# Substitutions in an antibody Fv modelled against a bacterial ABM domain-containing protein

The target was a bacterial ABM domain-containing protein.

Target sequence: MIARMWRGIATQERANEYVKHLQHSVFPELRQIDGFKGVYLLRRNSSEDIEFLVLTLWESMDAIRKFAGENPEVAVVAPTARALFREYDAEVKHFEIVLNL

Starting Fv, numbered sequentially along each chain: VH: DVQLQESGPSLVKPSQTLSLTCSVTGDSISSGLWSWIRKFPGNRLEYMGYVLHDGYTYYNPSLKSRISITRDTSKNQYYLDLNSVTTEDTATYYCANDDFDYWGQGTLVTVSA VL: DIVLTQSPATLSVTPGNSVSLSCRASQSIDISLHWYQQKSHESPRLLIKYAKTRESGIPSRFRGRGRGTRFRLSINSVETEDFGMYFCQQDKKRLTTFGGGTKLEIK

Predicted complex (target, then binder):
């Protein structure tokens, strides 16, 4: 099983809009993909910034390619979602899940 | 098939406002992010700003006091207003979609007395 | 602002030869670097996104590479249709910026 990690830093003003975007536009599509196993949307507050980490869980890299295309290291972020961020990852990291308790 | 086309005056006097229209066909501006970019003589490109699907705008800080980008979703058009122009604002102005994979043809605007 | 410096400013090549164009960023932009071609009297055309991903319809003779602050666009076996201006662009930060361009011209 593989974890796919994306990170971005949003302003306080726009942070809730990103959550709604994922909830209404992205997560429903992910659920339609064979090999998608789940998602954690994590946030960490600071005085002016909200850090988001999106951790998606997948059976295989082939399953990820159904979502991310032939260059799966490139993040899949709509430009309108990217506009909500002060800074964001254009490249994601993939991790093999060695232990799950 | 998305197409963008700039329109407006080709000559503007110093201190006046430069006003341009981008007409979009093949997609709705009520979704996405819609940009203005200009190319100066000598081939230097400058990003000017965008308007989002919900009306939110972002402007290049170097232009922030002079620029306004607006839209009319019923006409499927978005607009550039640049106030208090000088001869240094002479450029070819382009509109473009969110990933810059569709650009208008560009319109040359000359600022001269 | 993130400054992109392209070199050389002009590159003369005989068709059939290969070339490499450079783009350097003033700070790390990871892979958020994109390449455009602009021919005379035309709009910019997107060639490569995210340093190395070719857009649909772009010939395989165009190859991008790089990460961080140093990027290159290679054109293997240049064809006559390839002559024109080439720009790099970054969108790591909200304010996108462009390089000054490289003119590719026939030798």
């Amino acid at each position: 099983m593989i974890a796919r990690m994306w990170r971005g830093i949003a302003t306080q003003e726009r942070a809730n809009e990103y959550v709604k975007h994922l909830q209404h536009s992205v997560f429903p599509e992910l659920r339609q993909i064979d090999g998608f196993k789940g998602v954690y949307l994590l946030r960490r507050n600071s005085s002016e910034d909200i850090e988001f980490l999106v951790l998606t869980l997948w059976e295989s890299m082939d399953a990820i390619r159904k979502f991310a295309g032939e260059n799966p290291e490139v993040a899949v972020v709509a430009p309108t979602a990217r506009a909500l961020f002060r800074e964001y990852d254009a490249e994601v990291k993939h991790f093999e899940i060695v232990l799950n308790l | 098939d998305v197409q963008l086309q700039e329109s407006g005056p080709s000559l503007v006097k110093p201190s006046q406002t430069l006003s341009l229209t981008c007409s979009v066909t093949g997609d709705s501006i009520s979704s996405g992010l819609w940009s203005w970019i200009r190319k100066f003589p000598g081939n230097r490109l400058e990003y000017m700003g965008y308007v989002l699907h919900d009306g939110y705008t972002y402007y290049n800080p170097s232009l922030k006091s002079r620029i306004s980008i607006t839209r009319d979703t019923s006409k499927n058009q978005y607009y550039l207003d640049l106030n208090s122009v000088t001869t240094e604002d002479t450029a070819t102005y382009y509109c473009a979609n969110d990933d810059f994979d569709y650009w208008g043809q560009g319109t040359l605007v000359t600022v001269s007395a | 602002d993130i400054v992109l410096t392209q070199s050389p400013a002009t590159l003369s090549v005989t068709p059939g030869n290969s070339v490499s164009l450079s783009c350097r960023a003033s700070q790390s932009i990871d892979i958020s670097l994109h390449w455009y071609q602009q021919k005379s009297h035309e709009s910019p055309r997107l060639l490569i996104k995210y340093a190395k991903t070719r857009e649909s319809g772009i010939p395989s003779r165009f190859r991008g590479r790089g990460r961080g602050t140093r990027f290159r666009l290679s054109i293997n076996s240049v064809e006559t249709e390839d002559f024109g201006m080439y720009f790099c662009q970054q969108d790591k930060k909200r304010l996108t910026t462009f390089g000054g361009g490289t003119k590719l011209e026939i030798k």

All structures and effects on binding were computed, not measured, and reflect how a structure prediction model judged the interface.

## Step 1: Heavy-chain L52F

Heavy-chain L52, in CDR-H2, rested against the target's helical residues T80 and A83. L52F was predicted to diminish binding sharply, and the starting design remained the running best. The variant could not be placed reliably on the target, so there were no contacts to interpret. The rigid ring may have fitted poorly in these surroundings.

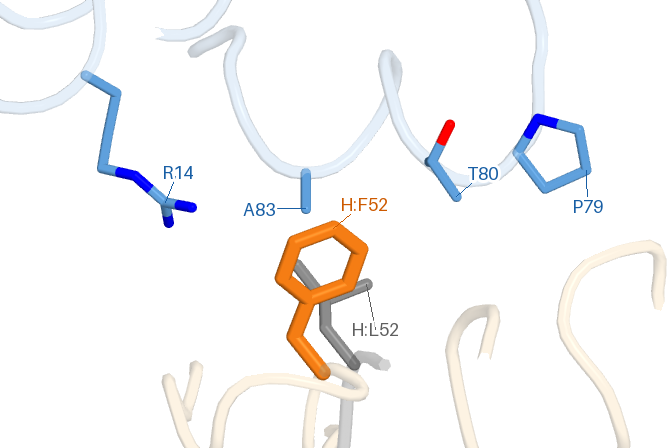
Heavy-chain L52F with target R14, P79, T80 and A83, showing the old side chain in gray, the new one in orange and target residues in blue. The close-ups each come from a single predicted structure, whose polar contacts are dashed; a bond that most other predictions lack is treated as absent in the text.

## Step 2: Heavy-chain L33V and L52Y

Heavy-chain L33, in CDR-H1, only grazed target P79, T80 and A83, while heavy-chain L52 lay against the latter two. Together, L33V and L52Y were predicted to boost binding greatly, and both entered the running best.

Heavy-chain V33 settled against target T80 and A83. The new tyrosine spanned target R14, T80, A83 and L84 and hydrogen-bonded to the T80 backbone. Nearby, heavy-chain Y56 gained contact with target E13, and heavy-chain H53 loosened from target T80. Given the phenylalanine result, a ring alone seemed insufficient. The hydroxyl, the smaller valine or both may have mattered.

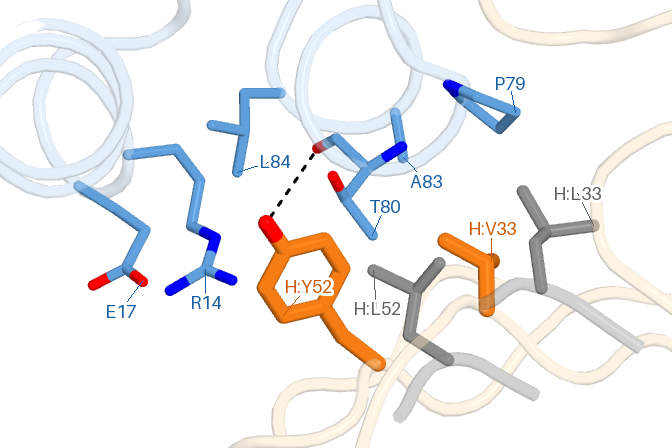
Heavy-chain L52Y and L33V with target R14, E17, P79, T80, A83 and L84.

## Step 3: Heavy-chain V33T and light-chain I31G

Heavy-chain V33 contacted target T80 and A83, and light-chain I31, in CDR-L1, covered target loop residues A90 and E91. Substituting threonine and glycine was expected to reduce affinity substantially, and neither was kept. Both new residues made only glancing contact, and light-chain D30 came near the like-charged target D89. Lost nonpolar packing at either site could have been responsible.

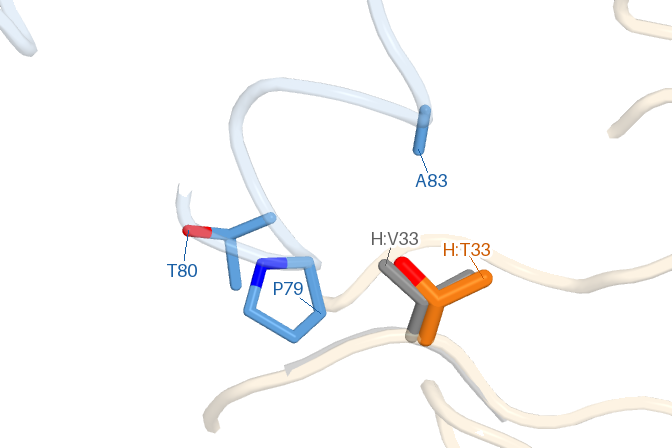
Heavy-chain V33T with target P79, T80 and A83.

## Step 4: Light-chain R94I

Light-chain R94, in CDR-L3, shared a backbone-to-backbone hydrogen bond with target R86. R94I was predicted to be roughly neutral and was not adopted. Isoleucine preserved the bond and added packing against that arginine. Light-chain Y50 and K92 gained hydrogen bonds to target Y88, while light-chain D30 approached target D89. The position probably tolerated the change because its bond relied on the main chain.

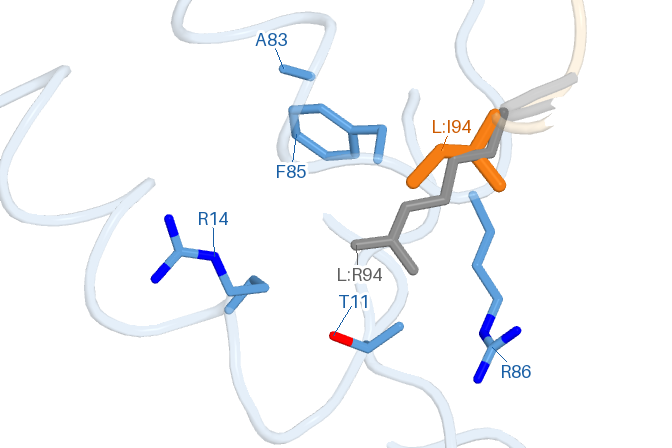
Light-chain R94I with target T11, R14, A83, F85 and R86.

## Step 5: Heavy-chain Y50M and D99R

Heavy-chain Y50, in CDR-H2, leaned on target A83 and hydrogen-bonded to its backbone. Heavy-chain D99, in CDR-H3, formed a salt bridge with target R82. The two substitutions were predicted to be strongly deleterious and were dropped. No dependable binding geometry emerged. Placing arginine opposite arginine was a plausible cause, although methionine also lacked the tyrosine's hydroxyl.

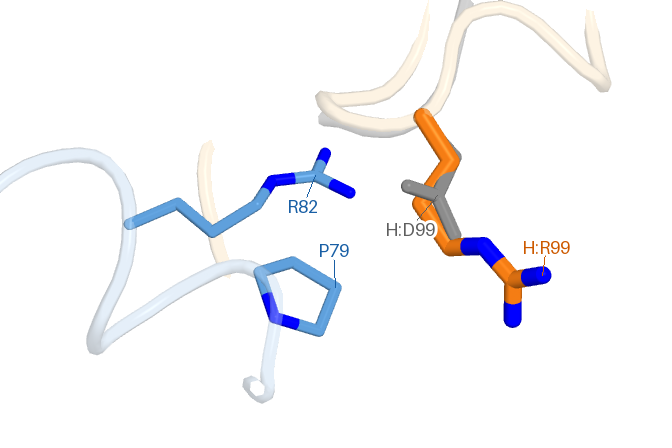
Heavy-chain D99R with target P79 and R82.

## Step 6: Heavy-chain Y56Q and light-chain I31K

Heavy-chain Y56, in CDR-H2, lay along target E13 and R14 and hydrogen-bonded to the glutamate, while light-chain I31 met target A90 and E91. The paired substitutions were predicted to diminish binding severely, leaving the running best unchanged. The modelled complex was too uncertain to assign contacts. Flexible polar side chains may have been poor replacements for the ring and the branched hydrocarbon.

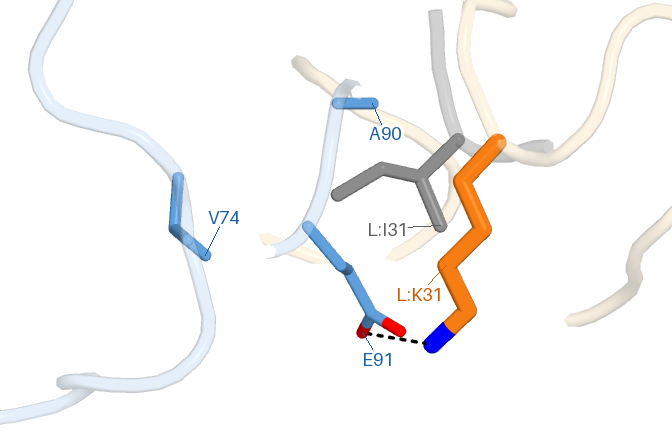
Light-chain I31K with target V74, A90 and E91.

## Step 7: Heavy-chain Y52E and H53D

Heavy-chain Y52 bridged target R14, T80, A83 and L84, whereas neighbouring heavy-chain H53 just brushed target E17 and T80. Making both acidic was expected to reduce affinity greatly, and the pair was discarded. The Fv's placement was unreliable. Likely liabilities were the missing ring and added negative charge beside heavy-chain D54, which already sat near target E17.

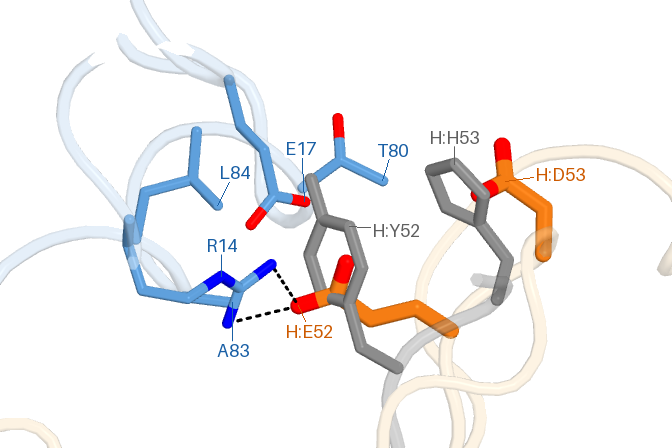
Heavy-chain Y52E and H53D with target R14, E17, T80, A83 and L84.

## Step 8: Light-chain D30E

Light-chain D30, in CDR-L1, had no consistent contact with the target. D30E was predicted to leave binding about the same and was not retained. The longer glutamate lay near target D89, also negative, and found no favorable partner, suggesting a peripheral position.

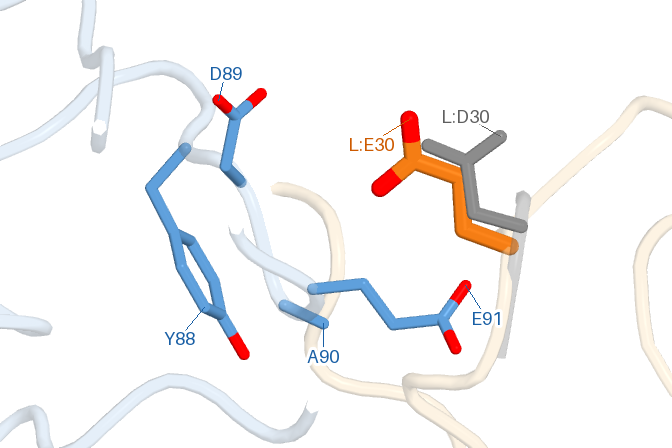
Light-chain D30E with target Y88, D89, A90 and E91.

## Step 9: Heavy-chain Y52D

Y52D replaced only the heavy-chain tyrosine that covered target R14, T80, A83 and L84 and bonded to the T80 backbone. It was predicted to be highly deleterious, so tyrosine stayed. Although no trustworthy pose resulted, a short, charged side chain presumably could not cover this partly nonpolar patch, even with target R14 nearby.

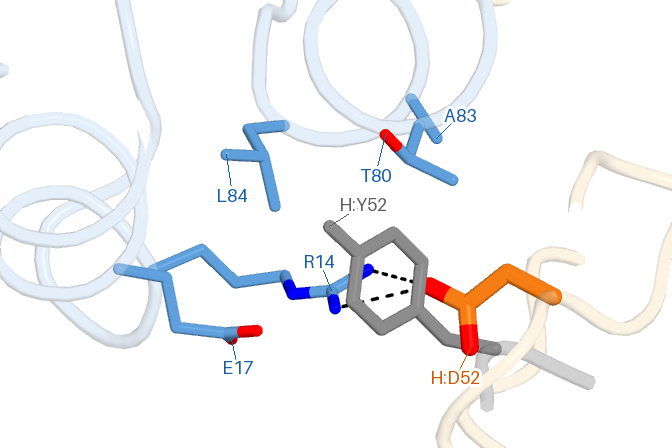
Heavy-chain Y52D with target R14, E17, T80, A83 and L84.

## Step 10: Light-chain I31N

Light-chain I31 sat against target A90 and E91. I31N alone was expected to reduce affinity markedly, and isoleucine was retained. Asparagine still touched both residues and added a hydrogen bond to target E91, so the contacts did not explain the decline. A preference for a hydrophobic side chain would fit this result and the glycine and lysine variants.

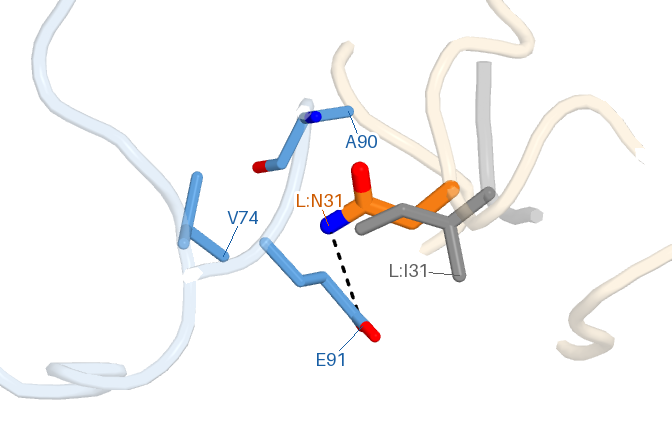
Light-chain I31N with target V74, A90 and E91.

## Step 11: Heavy-chain Y50H and Y56H

Heavy-chain Y50 engaged target A83, and heavy-chain Y56 engaged target E13 and R14, each combining packing with a hydrogen bond. Histidine at both positions was predicted to diminish binding steeply and was not carried forward.

Heavy-chain H50 made no persistent contact, and heavy-chain H56 kept only target R14. Light-chain D91 also lost its salt bridge to target R82. The smaller rings probably lacked tyrosine's reach, though their separate effects were unresolved.

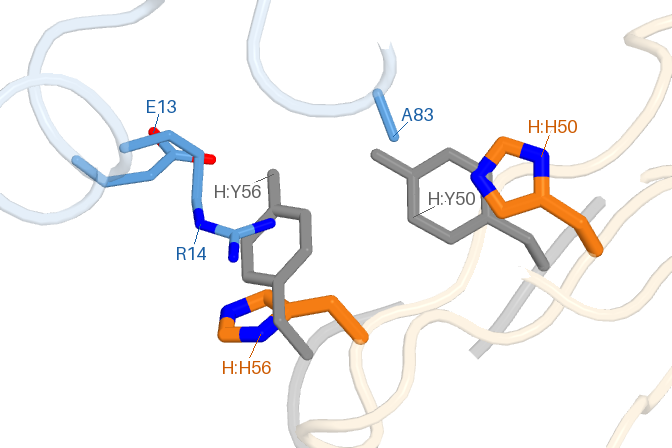
Heavy-chain Y56H and Y50H with target E13, R14 and A83.

## Step 12: Light-chain S32A

Light-chain S32, in CDR-L1, lightly touched target Y88 and A90. S32A was predicted to be beneficial and joined the running best. Alanine's own contacts were equally faint, but light-chain I31 now also reached target V74, while light-chain D30 lay near the like-charged target D89. The gain may have been indirect, with removal of the hydroxyl letting the loop settle more favorably.

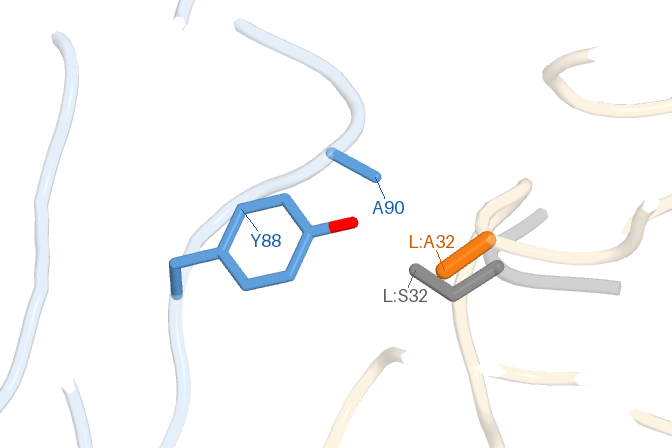
Light-chain S32A with target Y88 and A90.

## Step 13: Heavy-chain Y56E and D99M

In the running best, heavy-chain Y56 lay against target E13 and R14, and heavy-chain D99 touched target P79 while pairing with target R82. The substitutions were expected to reduce affinity sharply, and neither was kept.

Methionine preserved the proline contact but not the salt bridge, and glutamate scarcely reached target R14. Heavy-chain V33 also lost its packing against target T80 and A83. Loss of the charge pair, the aromatic packing or both probably accounted for the result.

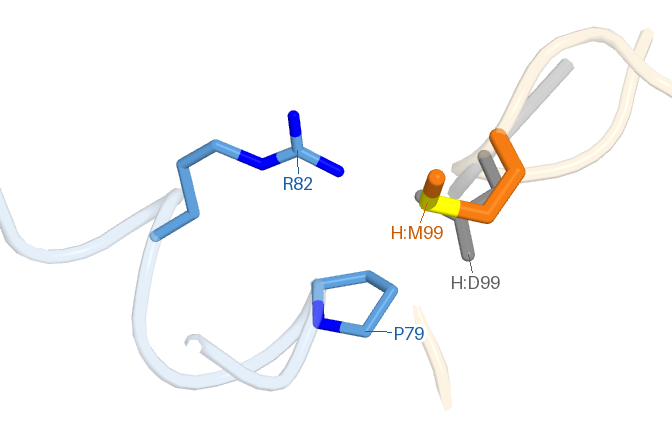
Heavy-chain D99M with target P79 and R82.

## Step 14: Light-chain A32M and K92R

Light-chain A32 skimmed target Y88 and A90, and light-chain K92, in CDR-L3, hydrogen-bonded to the backbone of target Y88. The combined substitutions were predicted to be strongly deleterious, and the running best stood.

Methionine pressed against target Y88 and A90, and arginine traded the hydrogen bond for a salt bridge with target E87. However, light-chain Y50 lost contact with target A90, as did heavy-chain V33 with target A83. Light-chain D30 now neighboured target E91 instead of D89. The added bulk may have shifted the Fv at the expense of existing contacts.

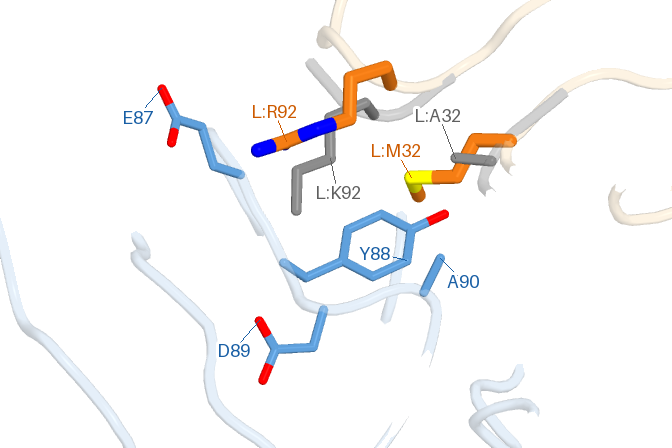
Light-chain K92R and A32M with target E87, Y88, D89 and A90.

## Step 15: Heavy-chain Y52H and light-chain D30P

Heavy-chain Y52 now covered target R14, E17, T80, A83 and L84, and light-chain D30 sat near target D89. The two substitutions were predicted to diminish binding greatly and were set aside.

Histidine retained only its packing and backbone hydrogen bond at target T80, and proline grazed target E91. Heavy-chain H53 gained contact with target T80 and light-chain K92 paired with target D89. Meanwhile, heavy-chain D99 left target P79 and light-chain K93 lost its salt bridge to target E87. Histidine's smaller footprint suggested that the hydrogen bond alone was insufficient, although proline may also have contributed.

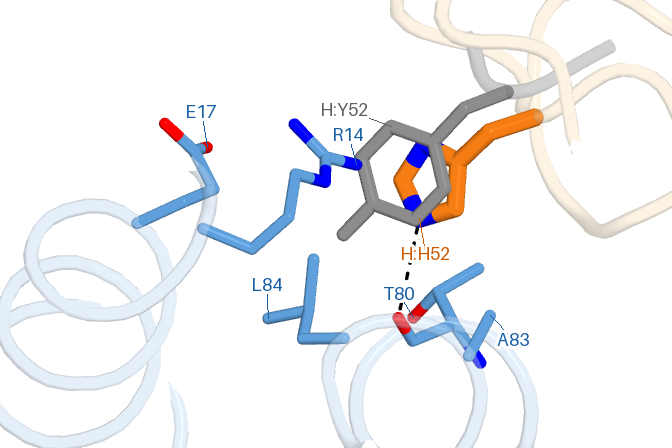
Heavy-chain Y52H with target R14, E17, T80, A83 and L84.

## Final design and target preferences

The best design carried heavy-chain L33V and L52Y with light-chain S32A. This set was expected to enhance affinity greatly over the start, and the interface was modelled with moderate confidence.

Final sequence: VH: DVQLQESGPSLVKPSQTLSLTCSVTGDSISSGVWSWIRKFPGNRLEYMGYVYHDGYTYYNPSLKSRISITRDTSKNQYYLDLNSVTTEDTATYYCANDDFDYWGQGTLVTVSA VL: DIVLTQSPATLSVTPGNSVSLSCRASQSIDIALHWYQQKSHESPRLLIKYAKTRESGIPSRFRGRGRGTRFRLSINSVETEDFGMYFCQQDKKRLTTFGGGTKLEIK

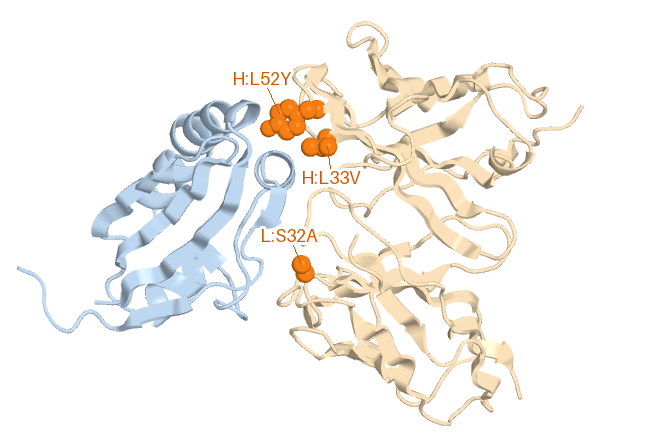
The whole final complex, with the target in pale blue, the binder in pale orange and side chains that differ from the start as orange spheres.

The predictions favored broad coverage of target T80, A83 and L84, with tyrosine at heavy-chain 52 supplying both packing and a hydrogen bond, alongside valine at heavy-chain 33. They also favored tyrosines at heavy-chain 50 and 56 and an acid at heavy-chain 99 facing target R82, although that evidence came only from paired substitutions. At target V74, A90 and E91, they favored hydrophobic isoleucine at light-chain 31 next to a small alanine at 32.

Further salt bridges joined heavy-chain D54 to target R14, and light-chain K52, R67, D91 and K93 to target E73, E91, R82 and E87, respectively, but these positions were never varied. Light-chain 30 and 94 each tolerated the one substitution tested alone.

The predictions argued against acidic residues at heavy-chain 52, phenylalanine there alongside heavy-chain L33, and polar residues at light-chain 31. Less directly, they disfavored shrinking the heavy-chain interface tyrosines, removing an acidic partner of target R82 and adding bulk near target Y88 and A90.